The target is a SnoaL-like domain-containing protein from Nocardiaceae.

Target sequence: MSEITHADVVYGVQTAIAMYTQALDTGRTDDIVATFGAEATSEIDGVGTFQGHDALQEVYAGMVPTAPQRHLVGNIVITSWTAGEAAATSDLVFLLRGENGWAVQLLGRYEDVLVRDGDAWLFRSRKLSLTM

Starting nanobody, numbered sequentially along the chain: QVQLVESGGGSVQPGGSLRLSCVVSGYTSSFLNKGWFRQVPGKGLEWVSGIYPGIDDAYYADSVKGRFTISQDNAKNTVYLQMNSLKPEDTAMYYCAARLGSNIRGPVSAYWGKGTQVTVSS

All structures and binding outcomes here are computed predictions, not measurements.

## Variant 1: Y27V

Would Y27V, in the binder's CDR1, help or hurt the interaction with the target?

Result: Neither, really, as predicted binding stays about the same. A large aromatic side chain becomes a small branched one, but neither design can be placed reliably on the target, so there are no contacts to compare. The starting design remains the parent, the best design so far, on which the next variant is built.

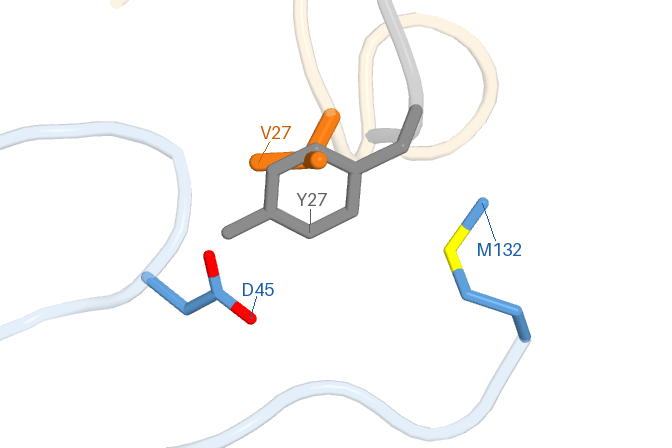
Close-up of Y27V, with the old side chain in gray, the new one in orange and target residues D45 and M132 in blue. Only one of the repeated predictions is pictured each time, with dashes for its possible hydrogen bonds; the description keeps to bonds found in a majority of the models.

## Variant 2: S102Q+S109G

Does S102Q+S109G, in CDR3, undermine the parent's prospects against the target?

Result: Yes, predicted binding worsens. One serine becomes a longer amide and the other loses its side chain. With no trustworthy binding geometry for either design, the cause is unclear. Neither mutation is kept.

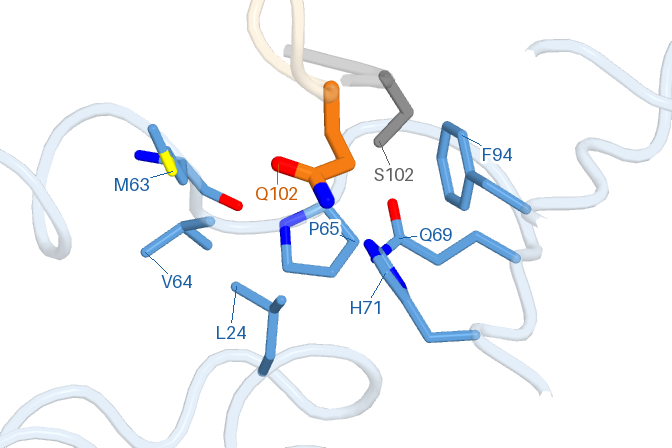
S102Q is shown with target residues including M63, P65, Q69 and F94.

## Variant 3: G101L

Is predicted binding lost with G101L, in CDR3?

Result: Yes, it declines. Leucine adds bulk and restricts the backbone more than glycine does, which might not suit this loop, but both complexes are too uncertain to check that idea. The parent stays as it is.

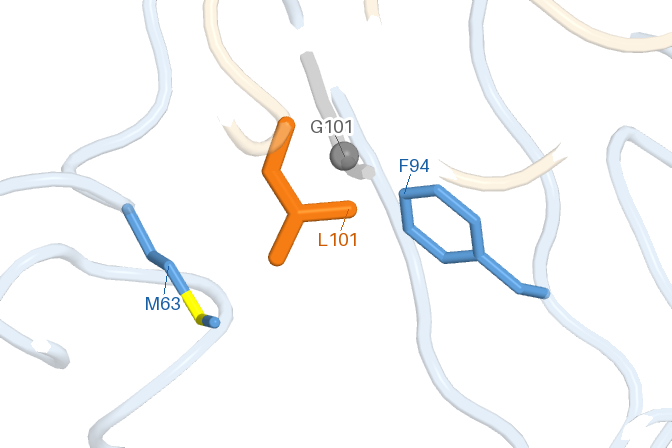
G101L is shown with target M63 and F94.

## Variant 4: P53T+G54S

Would P53T+G54S, in CDR2, help or hurt the interaction?

Result: It is predicted to help. The binder now takes a credible position on the target, with S54 resting against target Q105, while T53 makes no consistent contact. Serine supplies a small polar side chain beside the target's amide, and removing proline may let the loop rearrange, but the two effects cannot be separated. Both mutations are carried forward.

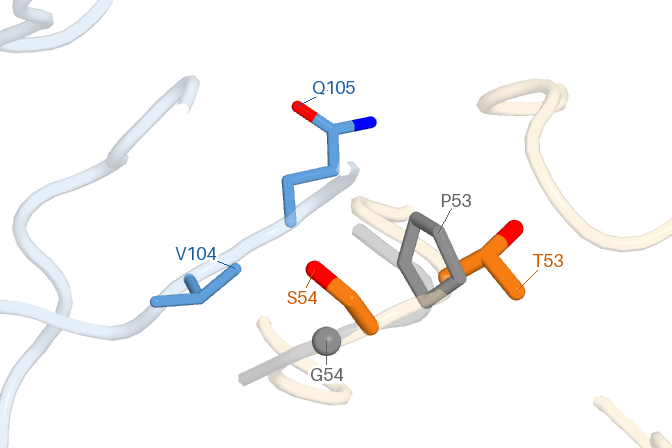
P53T+G54S is shown with target V104 and Q105.

## Variant 5: D57E

Does D57E, in CDR2, undermine what the parent already does well?

Result: No, it builds on it, improving predicted binding. Both D57 and E57 hydrogen-bond to the backbone of target E99 and sit near that residue's negative charge. The longer glutamate also lies against target G98 and E99. Its extra reach may outweigh the loss of contact between binder I55 and target L96, even though the like charges stay close. D57E is kept.

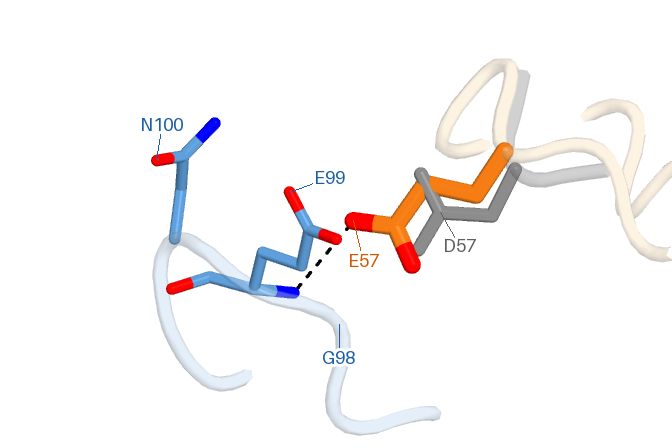
D57E is shown with target G98, E99 and N100.

## Variant 6: Y27V+R99I

Is predicted binding lost with Y27V+R99I, in CDR1 and CDR3?

Result: No, it is gained. Y27 touches and hydrogen-bonds to target D45, whereas V27 only grazes target L130 and M132. Binder position 99 has no lasting target contact as either arginine or isoleucine.

Elsewhere, binder T53 and the backbones of S30 and S54 gain hydrogen bonds to target Q105. Binder F31 and E57 stop packing against target M132 and E99, respectively, and S102 loses its bond to the backbone of target A67. The benefit may come from the loops settling around Q105, though neither mutation can be credited alone. Both are kept.

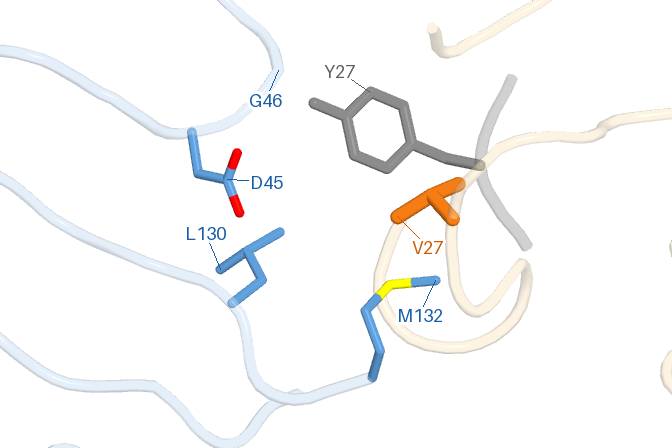
Y27V is shown with target D45, G46, L130 and M132.

## Variant 7: G106S

Would G106S, in CDR3, help or hurt the interaction?

Result: It helps, according to the prediction. G106 makes no stable contact, but S106 meets target G62 and hydrogen-bonds to its backbone, a plausible role for a small hydroxyl side chain. Binder F31, L32 and L100 also gain hydrophobic contacts with target L107, L130 and I44, respectively, while Y111 loses a bond to the backbone of target G46. This variant becomes the parent.

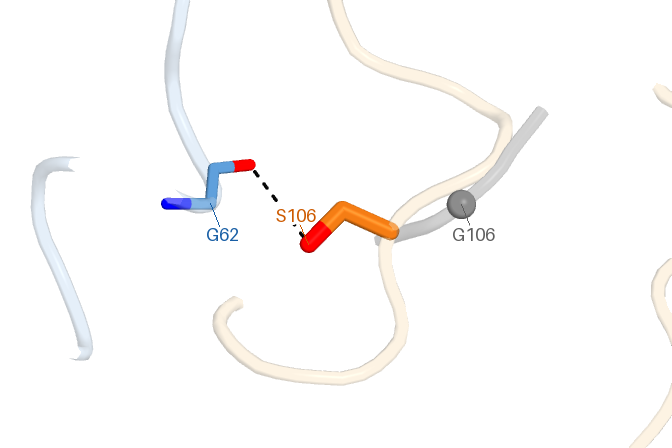
G106S is shown with target G62.

## Variant 8: V27Y+S54N

Does V27Y+S54N, in CDR1 and CDR2, undermine the parent's fit?

Result: Yes, predicted binding is far worse. V27, which in this parent leans on target L130, gives way to a tyrosine that bonds to target D45 and touches M132. S54 hydrogen-bonds to target Q105 through both backbone and side chain, whereas N54 bonds to the backbone of target V104 and Q105.

Binder S30 and T53 lose their bonds to Q105 as well. Disturbing that network may cost more than the new contacts return, although either mutation could be responsible. Both are discarded.

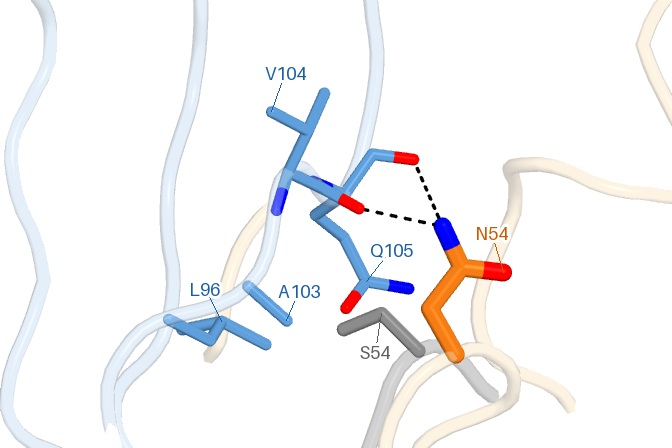
S54N is shown with target L96, A103, V104 and Q105.

## Variant 9: N103F+Y111E

Is predicted binding lost with N103F+Y111E, both in CDR3?

Result: Yes, it declines sharply, and the binder can no longer be placed with confidence. In the parent, N103 hydrogen-bonds to the backbone of target G62 and V64 and touches M63 and T66. Y111 bonds to the backbone of target D45 and covers G46 and V47.

A phenylalanine side chain cannot make asparagine's bonds, and glutamate would replace an aromatic ring with a negative charge near target D45. Either might explain the decline, and neither is kept.

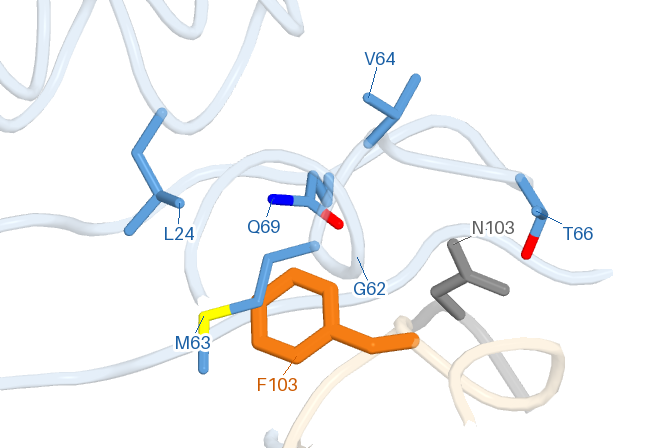
N103F is shown with target residues including G62, M63, V64 and T66.

## Variant 10: N103H+S109A

Would N103H+S109A, both in CDR3, help or hurt?

Result: It helps predicted binding. H103 gives up asparagine's hydrogen bonds to the target backbone and lies against target G62 and M63. A109 touches M63 as serine does, and its methyl group may suit that nonpolar side chain better. Binder Y52 gains a bond to the backbone of target T66 and L100 reaches target L130, while F31 and S106 lose packing against target L107 and G62. The gain belongs to the pair, and both mutations are carried forward.

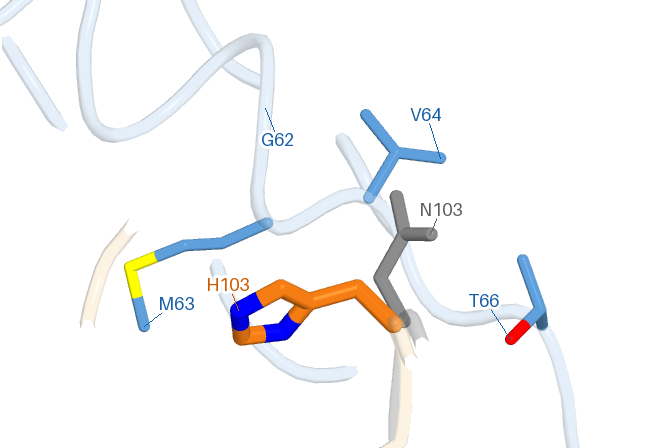
N103H is shown with target G62, M63, V64 and T66.

## Variant 11: T28L

Does T28L, in CDR1, undermine what the parent does well?

Result: Yes, it undermines predicted binding severely. T28 only brushes target M132, while the larger leucine presses against target T131 and M132. However, the backbones of binder S30 and S54 lose their hydrogen bonds to target Q105. The added bulk probably shifts the loops away from more valuable contacts. T28L is dropped.

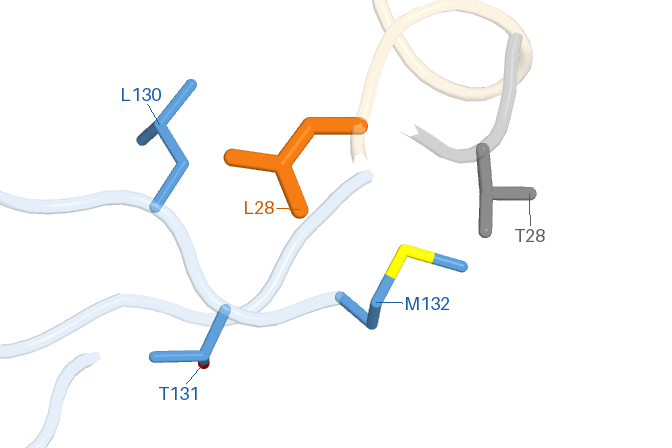
T28L is shown with target L130, T131 and M132.

## Variant 12: S102N

Is predicted binding lost with S102N, in CDR3?

Result: Yes, it falls steeply. S102 hydrogen-bonds to target T66 and Q69 and sits against A67. N102 retains those partners, adds bonds to T66 and the A67 backbone, and reaches target P65 and L96.

These richer contacts do not explain the decline. A possible cause is that the larger side chain crowds binder Y52, which loses its bond to the backbone of target T66 and its packing against A67. Serine stays.

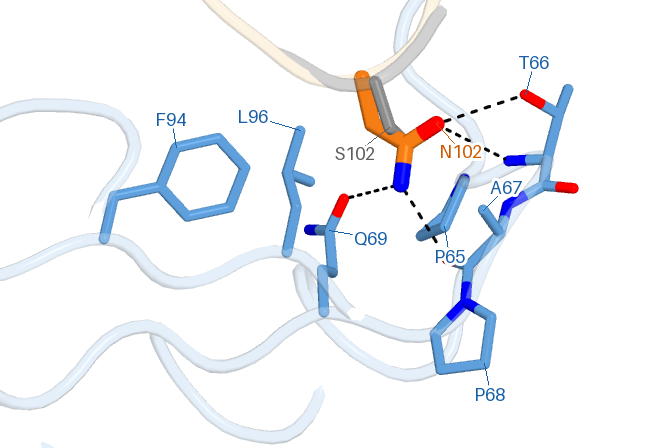
S102N is shown with target residues including P65, T66, A67, Q69 and L96.

## Variant 13: S106T+Y111Q

Would S106T+Y111Q, both in CDR3, help or hurt?

Result: It is predicted to hurt a great deal. T106 loses serine's backbone partner, scarcely reaching target G62. Y111 bonds to the backbone of target D45 and spans G46, V47 and L130, whereas Q111 touches and bonds to G46 alone.

Binder S30, L32 and Y52 also lose interactions with target Q105, L130 and the T66 backbone, respectively. Both the missing ring and the lost hydrogen bond to G62 could contribute. The parent is unchanged.

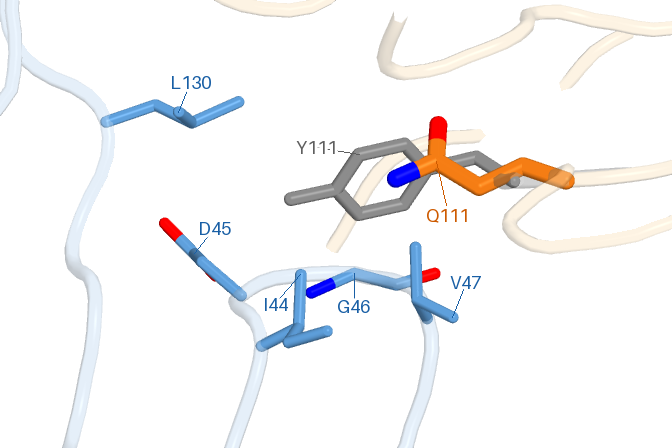
Y111Q is shown with target I44, D45, G46, V47 and L130.

## Variant 14: L32R+L100M

Does L32R+L100M, in CDR1 and CDR3, undermine the parent's fit?

Result: Yes, predicted binding is much poorer, and no reliable arrangement of the complex emerges. In the parent, both leucines contact target L130, and L100 also meets target I44. A charged arginine seems ill suited to this hydrophobic patch, though the more flexible methionine may contribute too. Both leucines are retained.

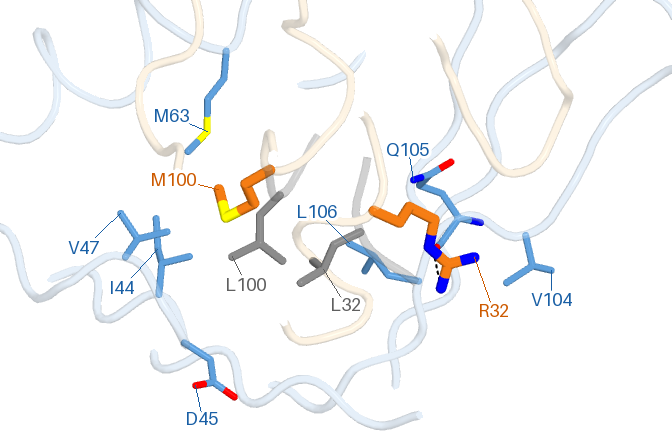
L32R+L100M is shown with target residues including I44, V47, M63 and L106.

## Variant 15: S102L+A110K

Is predicted binding lost with S102L+A110K, both in CDR3?

Result: Yes, it drops greatly, and the binder's placement becomes uncertain. Leucine is bulkier than S102 and lacks the hydroxyl that bonds to target Q69 and the T66 backbone. Lysine puts a long, charged side chain where A110 just skims target V47. The outcome fits a preference for serine at 102 but does not isolate it. Neither mutation is kept.

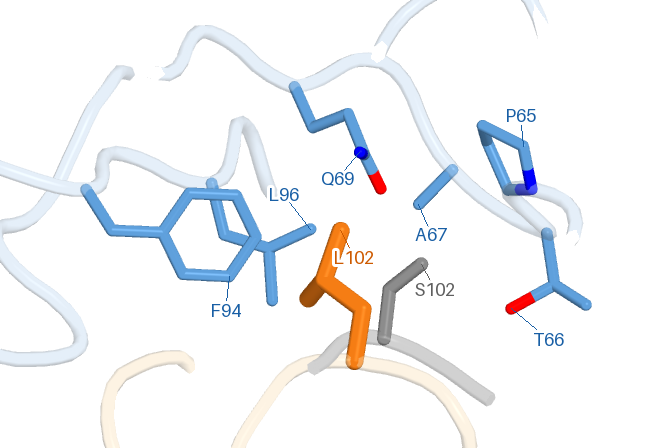
S102L is shown with target residues including T66, A67 and Q69.

## Variant 16: F31N+H103V

Would F31N+H103V, in CDR1 and CDR3, help or hurt?

Result: It hurts predicted binding by a wide margin. N31 still bonds through its backbone to target Q105 but lacks phenylalanine's contact with target L106. V103 keeps histidine's contact with target M63 but not with G62.

Although binder V108 gains contact with M63, binder S30, L32 and Y52 lose interactions with target Q105, L130 and the T66 backbone. Removing either ring may unsettle the wider interface. The parent stands.

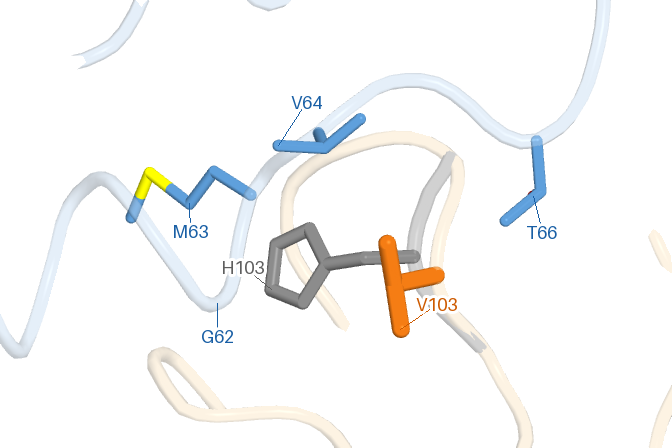
H103V is shown with target G62, M63, V64 and T66.

## What this target wants from a binder

The best design is variant 10, which carries Y27V+P53T+G54S+D57E+R99I+N103H+G106S+S109A. It is predicted to bind far better than the starting nanobody, with a confidently modelled interface.

Final sequence: QVQLVESGGGSVQPGGSLRLSCVVSGVTSSFLNKGWFRQVPGKGLEWVSGIYTSIDEAYYADSVKGRFTISQDNAKNTVYLQMNSLKPEDTAMYYCAAILGSHIRSPVAAYWGKGTQVTVSS

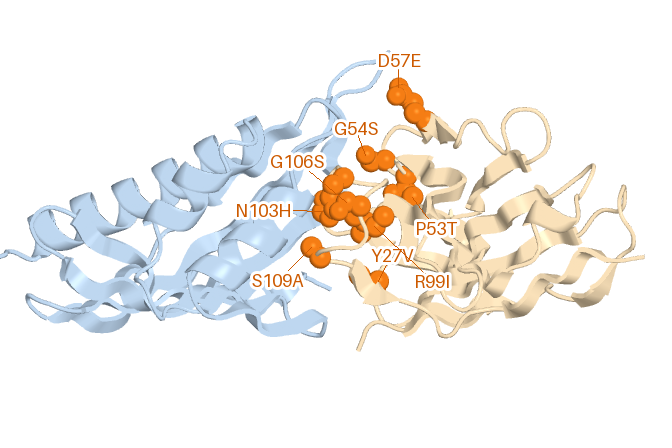
The whole final complex is shown with the target in pale blue, the binder in pale orange and side chains that differ from the start as orange spheres.

The predictions favor a hydrogen-bond network around target Q105, supplied by binder N33, T53 and S54 and the backbones of S30 and F31. They also favor tyrosine at 52 and a small serine at 102 against target T66 and A67, serine at 106 for the backbone of target G62, and glutamate at 57 for that of target E99. Nearby, binder I55 rests against target R97 and G98.

Nonpolar target surfaces appear best served by aromatic and aliphatic partners: binder F31 on target L106, the leucines at 32 and 100 on target L130, and Y111 across target G46, V47 and L130. Along the target helix bearing V59, G62 and M63, the favored design places H103, V108 and A109.

The predictions argue against leucine at binder position 28 and asparagine at 102, each tested alone. Less directly, paired mutations warn against enlarging S54 or S106, removing the rings at 31 and 111, and placing charge beside the hydrophobic patches. Extra contact at one position appears to be a poor trade when it disrupts the hydrogen bonds to target Q105 or T66.